A helix-borne methionine stood out in the binding site of this target, the staphopain proregion domain-containing protein of Enterococcus faecium. Nearby, a target strand paired with the third strand of a 74-residue minibinder.

Target sequence: MIGIFSIGITNTYASENSNFNINSQPIEEQAINFAKTDFEHSITSILLMENNTETDINYTLGSPFKMLDGENTANSSIFFPVFSDADNTIKYIYTVKKNTNGEYSGSISQFLAKELQNLVDSNITDTTLFFQDNSIYYSDNGQIKLLWKSPLSTEKNGVSSFTEKNDLISVNIKNKSELLTT

Starting binder: MSKEIEIDIVIGPEDEEDGSHPVRIVETIEDEENVVYFYARDGDEDEVEDVLESDTSLDPDELVDVVEELFLLL

A model of the two together, with the target as the first chain:
């Protein structure tokens, strides 16, 4: 009777950062209702187009957020982290948009997924994301840091000044079950 | 040195319920892959453009035309 149950099991499930929150503008309920039905359709597209890289994949849709946008656009993309049930990491981002005809659509991609997972794995517990000049930034205790930069962007990144808005909500993107119940 | 860009586009079979097709786009820039999946119908230029703008690093103007040409071959 040696060693199997003594240490690793107890420590493993207690060590994950469960308090990662994104401050976001509120998400309209119509977009969430669209996502509840479209997400299964979007996952089906992965299964149909798969090149034998990921078979029998179960994915869970996390809680959605918006980035703050320094441009004067009326449309904001709504981002949902997509967790692989195999390892509970973000593998994709599911994106919901409203087109010029007022119709919602969804896409699923690797865009931002590993960068967001890196933030989840860090010690940051509270952040705000925003998009400026083909780059995505995040806040860390009032400091603005680069999260993602388009690989085709020319290097013209200054430190952005960013003022958080008063109407933000705190979204725990790792909470998968609450999205499905609402 | 210029950056190497590879783009692969596949359009899958029609969904019987709504007539849309699954589309897979893979952009590879300097050996880094980004895979994008969405549904589109023939003639959905605005939707393809929106996906290319939001989920890729690419300028949508030329790739939208390529996707439309692929739909004509179906």
């Amino acid at each position: 009777m040696i060693g199997i149950f003594s240490i690793g099991i107890t420590n493993t499930y207690a060590s994950e950062n469960s308090n990662f929150n994104i401050n976001s503008q509120p998400i309209e309920e119509q977009a969430i209702n669209f996502a509840k039905t479209d997400f299964e359709h979007s996952i089906t597209s992965i299964l149909l187009m798969e090149n034998n890289t990921e078979t029998d994949i179960n994915y869970t849709l996390g809680s959605p957020f918006k980035m703050l946008d320094g441009e004067n656009t009326a449309n904001s993309s709504i981002f949902f982290p997509v967790f692989s049930d195999a390892d509970n990491t973000i593998k994709y981002i599911y994106t919901v948009k409203k087109n010029t005809n007022g119709e919602y659509s969804g896409s699923i991609s690797q865009f931002l997924a590993k960068e967001l997972q890196n933030l989840v794995d860090s010690n940051i517990t509270d952040t705000t994301l925003f998009f400026q000049d083909n780059s995505i930034y995040y806040s860390d205790n009032g400091q603005i840091k680069l999260l993602w930069k388009s690989p085709l962007s020319t290097e013209k990144n200054g430190v952005s000044s960013f003022t958080e808005k008063n109407d933000l909500i705190s979204v725990n993107i790792k909470n998968k079950s609450e999205l499905l119940t609402t | 040195m210029s950056k190497e860009i590879e783009i692969d586009i596949v359009i899958g079979p029609e969904d019987e319920e709504d007539g849309s097709h699954p589309v897979r786009i893979v952009e590879t820039i300097e050996d880094e892959e980004n895979v994008v999946y969405f549904y589109a119908r023939d003639g959905d230029e605005d939707e393809v453009e929106d996906v290319l703008e939001s989920d890729t690093s690419l300028d949508p103007d030329e790739l939208v035309d390529v996707v439309e040409e692929l739909f004509l071959l179906l």

Every structure and outcome here reflected a computed view of the interface, and none was measured.

## Candidate 1

The substitutions were V51I, D55E and D59T. On the binder's first helix, V51 rested against target S107 and D55 hydrogen-bonded to target S107 and S109; loop residue D59 had no stable contact. Given these changes, the model expected improved binding, and this became the baseline, the design to beat.

I51 and E55 preserved those contacts, E55 also reached target F111, and T59 grazed target L152, although binder K3 and I29 lost their contacts. Glutamate's extra reach may have helped, but no substitution was tested alone.

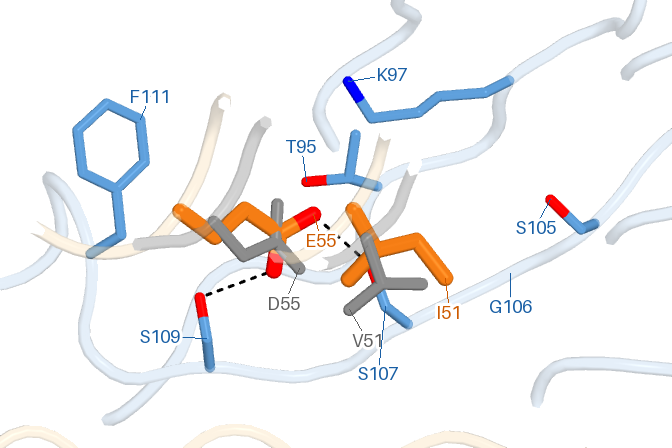
D55E and V51I near target S107, S109 and F111, with old side chains gray, new ones orange and target residues blue. Only one of the repeated predictions is pictured each time, with dashes for its possible hydrogen bonds; only those that persist from model to model count as bonds in the text.

## Candidate 2

Y39F removed the hydroxyl from a strand residue hydrogen-bonded to target H41, and S57A trimmed a loop residue against target P151. The prediction: about the same binding, so the baseline stayed.

F39 lay against target H41, S42 and S45, and A57 still met P151, suggesting that neither hydroxyl was essential.

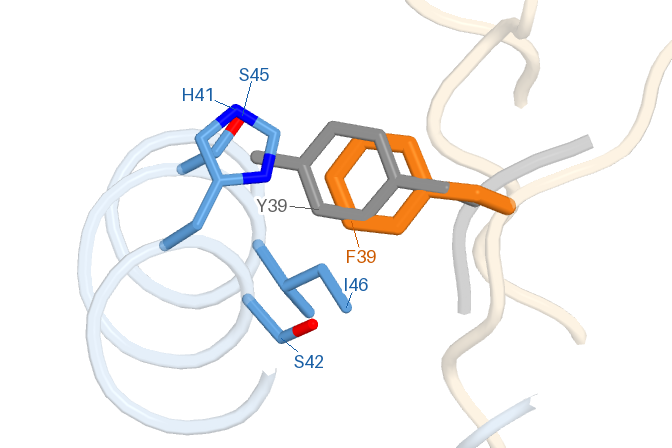
Y39F beside target H41, S42 and S45.

## Candidate 3

V10I and N34H altered strand residues that had, respectively, contacted target M49 and hydrogen-bonded to the backbone of target F111. The predicted consequence was that binding worsened, and both were dropped.

I10 only brushed M49, while H34 lost the hydrogen bond and grazed target Q110. Either loss could have been responsible.

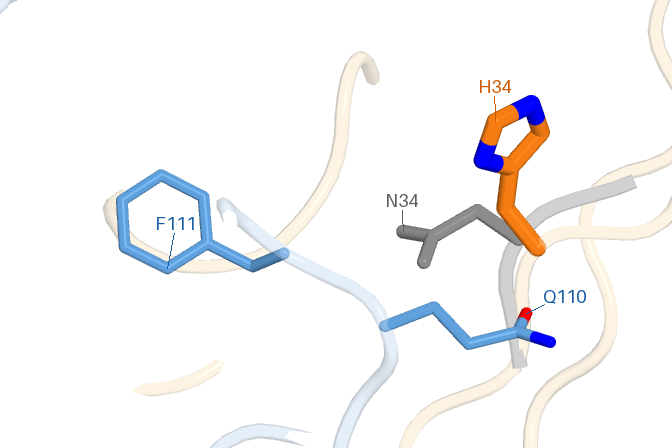
N34H beside target Q110 and F111.

## Candidate 4

G12E replaced a loop glycine that skimmed target M49, and E32D shortened a strand residue just reaching target K114. Modelled binding deteriorated versus the baseline, which was retained.

E12 settled against M49, but D32 had no stable partner. Shorter reach toward the lysine, or the loss of glycine's flexibility, may have outweighed the new packing.

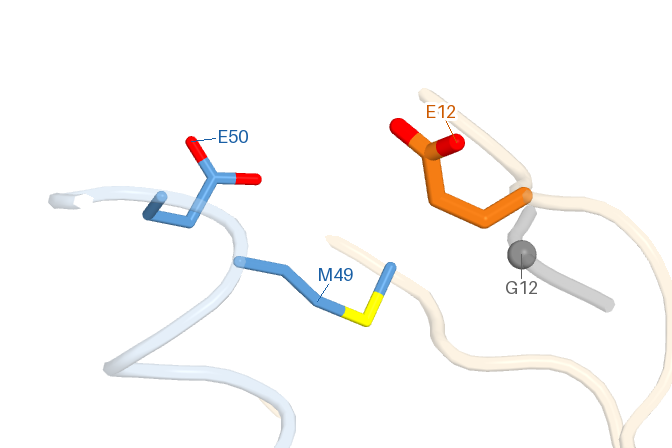
G12E beside target M49 and E50.

## Candidate 5

Y39T removed the ring lying on target H41 and S45, while I51L reshaped the side chain against target S107. Once assessed, the binder was predicted to underperform the baseline by far and was set aside.

The pose shifted and T39 lost contact, whereas L51 still met S107. Threonine was plausibly too short to reach the target helix, though I51L could also have contributed.

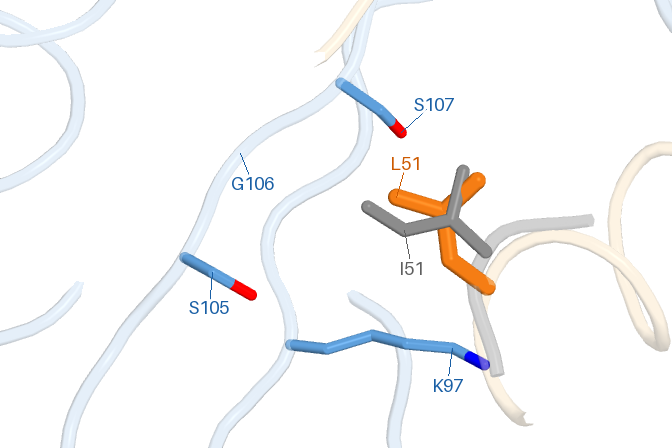
I51L beside target K97, S105 and S107.

## Candidate 6

E33D shortened a strand residue grazing target Q110, and E55A truncated the side chain engaging target S107, S109 and F111. Given this pair, the model expected greatly diminished binding, and neither was kept.

D33 still grazed Q110, but A55 held no contact. The binder moved, also losing hydrogen bonds to target K97 and N99. The carboxylate had probably anchored the binder's helix by accepting hydrogen bonds from the serines.

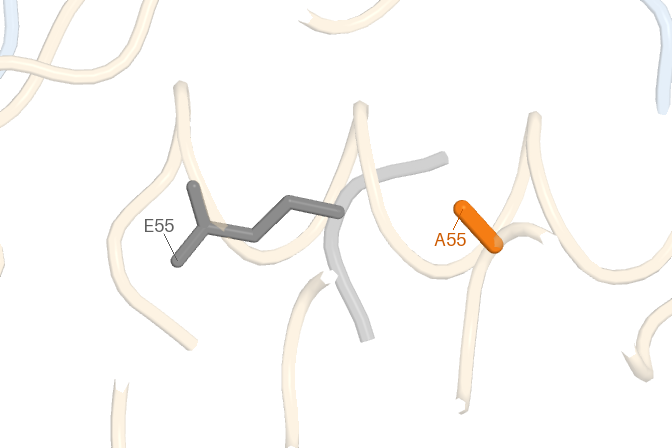
E55A, with the old binder laid onto the new pose and no target residue close enough to draw.

## Candidate 7

E14R reversed the charge of a loop residue without stable contact, and P22L replaced a second-strand proline resting on target M49. The prediction: a better binder, which became the baseline.

L22 spread across target S45, I46 and M49, and binder Y39 gained a hydrogen bond to S45. Fuller nonpolar coverage of the helix was a likely explanation, although R14, still without contact, could have acted through charge.

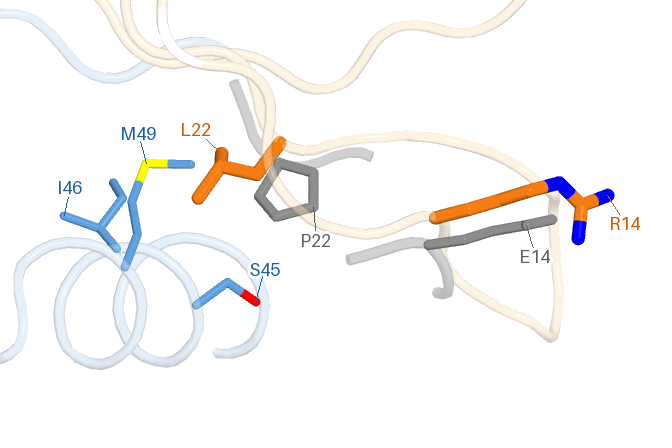
P22L and E14R, with target S45, I46 and M49.

## Candidate 8

V35T changed a strand residue paired with target Q110, and T59L a loop residue against target L152. The computed consequence was that binding worsened sharply, so the baseline stood.

Both contacts survived, and T35 added a hydrogen bond to Q110. However, the pose shifted, separating binder E47 from target N99 and binder I51 from target S107. The local contacts did not explain that shift.

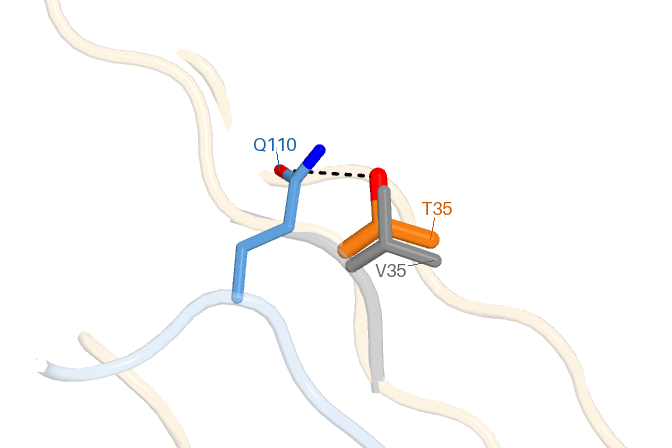
V35T beside target Q110, with the old binder laid onto the new pose.

## Candidate 9

Y39F returned, now with S54D. Binder Y39 had hydrogen-bonded to target H41 and S45, and helix residue S54 to target K97. Predicted binding improved over the baseline, and both substitutions were carried forward.

F39 covered target H41, S42 and S45, while D54 formed a salt bridge with K97, which binder I51 now also touched. Since Y39F had appeared in a neutral candidate, the charge pair was the likelier contributor, though it was never isolated.

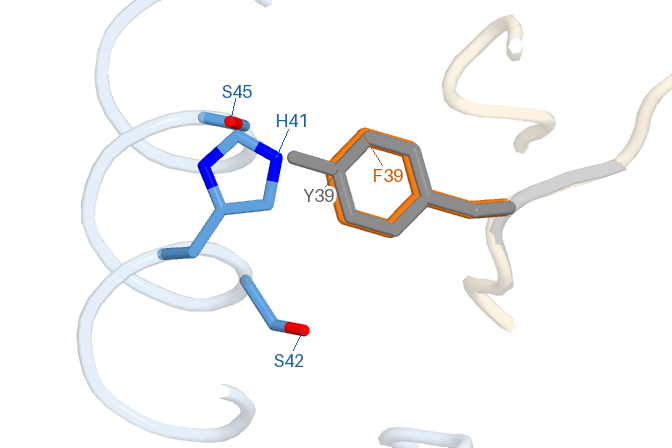
Y39F with target H41, S42 and S45.

## Candidate 10

D15L replaced a loop residue brushing target H41, and L22N made the side chain on target S45, I46 and M49 polar. On assessment, the binder was expected to fall far below the baseline and was discarded.

L15 made no stable contact, and N22 lost I46. Like proline before it, asparagine may have covered this largely nonpolar patch less well than leucine, though D15L could have shared the cost.

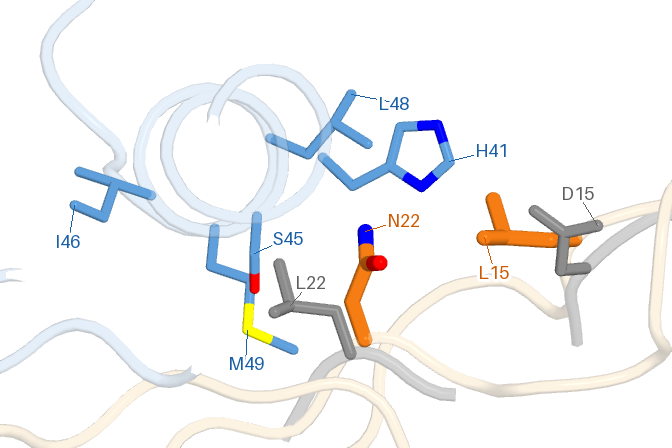
L22N and D15L near target H41, S45, I46 and M49.

## Candidate 11

V35S, Y37M and S57V came together. Binder V35 had paired with target Q110, Y37 had contacted target I46 and I108 and hydrogen-bonded to target E50, and S57 had touched target P151. Given these substitutions, the model expected much weaker binding, and none was adopted.

S35 lost its backbone pairing and packing with Q110. M37 reached target Y92 but gave up E50, and V57 stayed on P151. A loosened central strand was the likely cause.

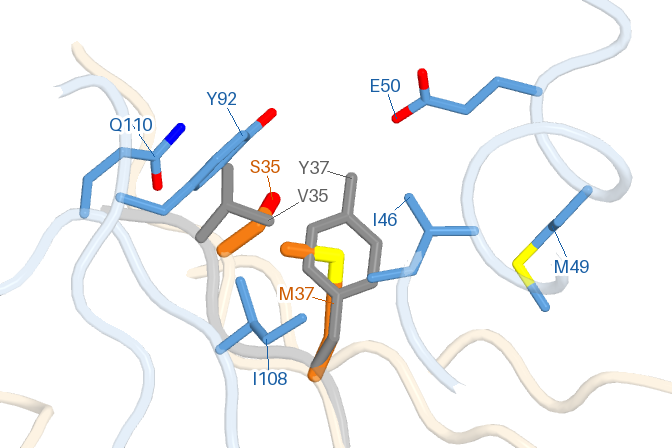
Y37M and V35S near target E50, Y92, I108 and Q110.

## Candidate 12

D15H, D54Q and T59Y changed residues that had, respectively, brushed target H41, formed a salt bridge with target K97 and rested on target L152. The prediction: a far worse binder, leaving the baseline in place.

In a shifted pose, H15 grazed target H41 and S45, Q54 hydrogen-bonded to target S77 and K97, and Y59 also reached target K176. These contacts apparently could not offset the movement or the lost charge pair.

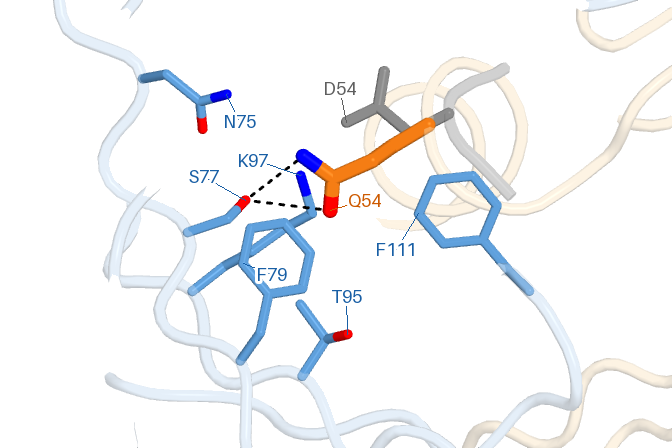
D54Q near target S77, F79 and K97, with the old binder laid onto the new pose.

## Candidate 13

R24Y and D54V replaced the salt-bridge partners of target E50 and K97, while V36W enlarged a strand residue against target S109. In the model, binding worsened greatly, and the candidate was dropped.

The binder could not be placed reliably, so no contacts could explain the result. Lost charge pairing and crowding by tryptophan were both possible.

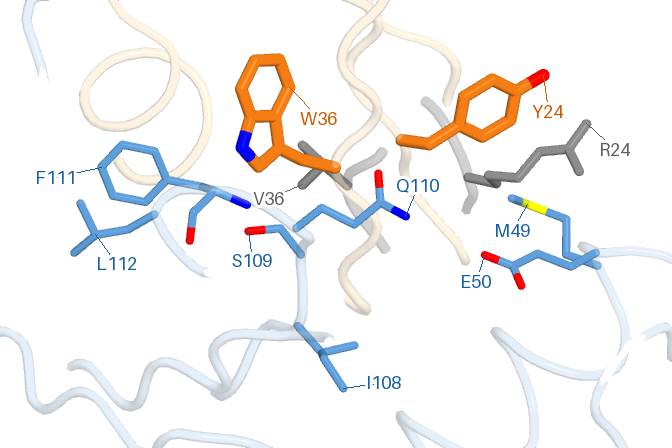
V36W and R24Y, with target M49, E50 and S109.

## Candidate 14

Y37S removed the ring contacting target I46, E50 and I108, and D54W replaced the acid paired with target K97. Predicted binding deteriorated steeply versus the baseline, which again stood.

No dependable arrangement of the complex emerged. Losing both aromatic packing and a salt bridge may have left too little to orient the binder.

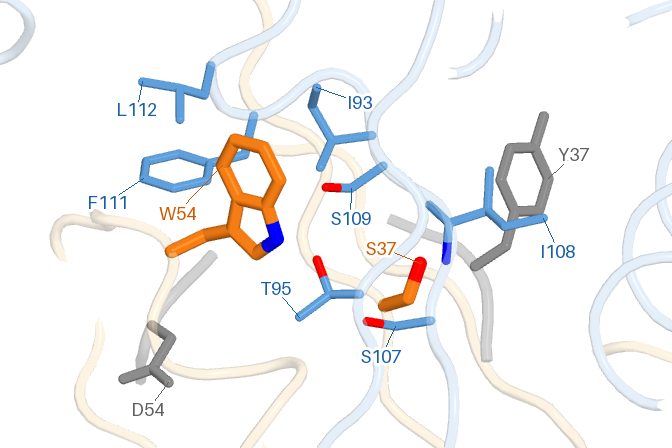
Y37S and D54W near target S107, I108 and S109, with the variant laid onto the earlier design's pose.

## Candidate 15

V36F, Y37M and I51S were combined. Binder V36 had rested on target S109, Y37 on target I46, E50 and I108, and I51 on target K97 and S107. Once assessed, this binder was predicted to underperform the baseline severely and was not kept.

Its placement was uncertain. Added bulk at position 36 or reduced packing at 37 and 51 might have spoiled the fit.

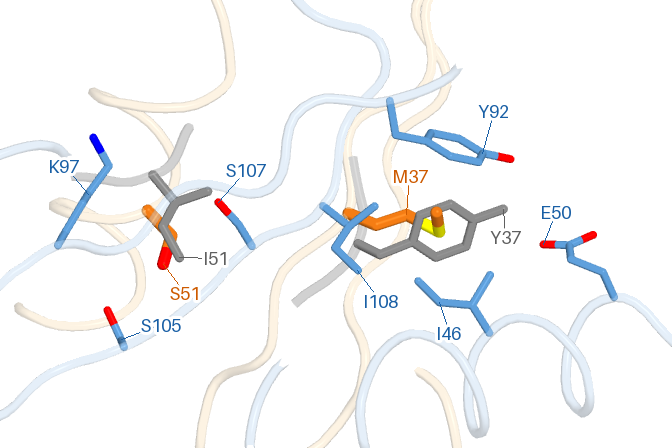
Y37M and I51S near target I46, E50, K97 and S107, with the variant laid onto the earlier design's pose.

## The resulting design

Candidate 9 was the best overall, with a confidently modelled interface and far better predicted binding than the start. It carried E14R, P22L, Y39F, V51I, S54D, D55E and D59T.

Final binder: MSKEIEIDIVIGPRDEEDGSHLVRIVETIEDEENVVYFFARDGDEDEVEDILEDETSLTPDELVDVVEELFLLL

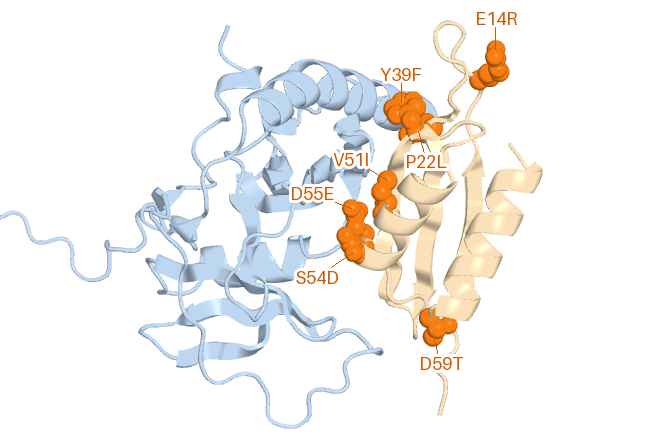
The final complex, with the target pale blue, the binder pale orange and side chains differing from the start as orange spheres.

## What the predictions favored

Because substitutions always came in groups, preferences at single positions remained inferences. The predictions favored a binder strand paired with target I108 and Q110, carrying valines at 35 and 36, tyrosine at 37, and N34 hydrogen-bonded to the backbone of target F111. Against the target helix, they favored leucine at 22 and an aromatic ring at 39, whose hydroxyl seemed optional.

On the binder's helix, the preferred set was isoleucine at 51, aspartate at 54 facing target K97, and glutamate at 55 reaching target S107 and S109. Binder R24 and E32 complemented the charges of target E50 and K114.

The predictions disfavored candidates with small side chains at 37, 39 or 55, methionine at 37, polar residues at 22 or 35, aromatics at 36, or neutral replacements for D54. Every candidate whose pose shifted was predicted to bind far worse, even when it gained hydrogen bonds.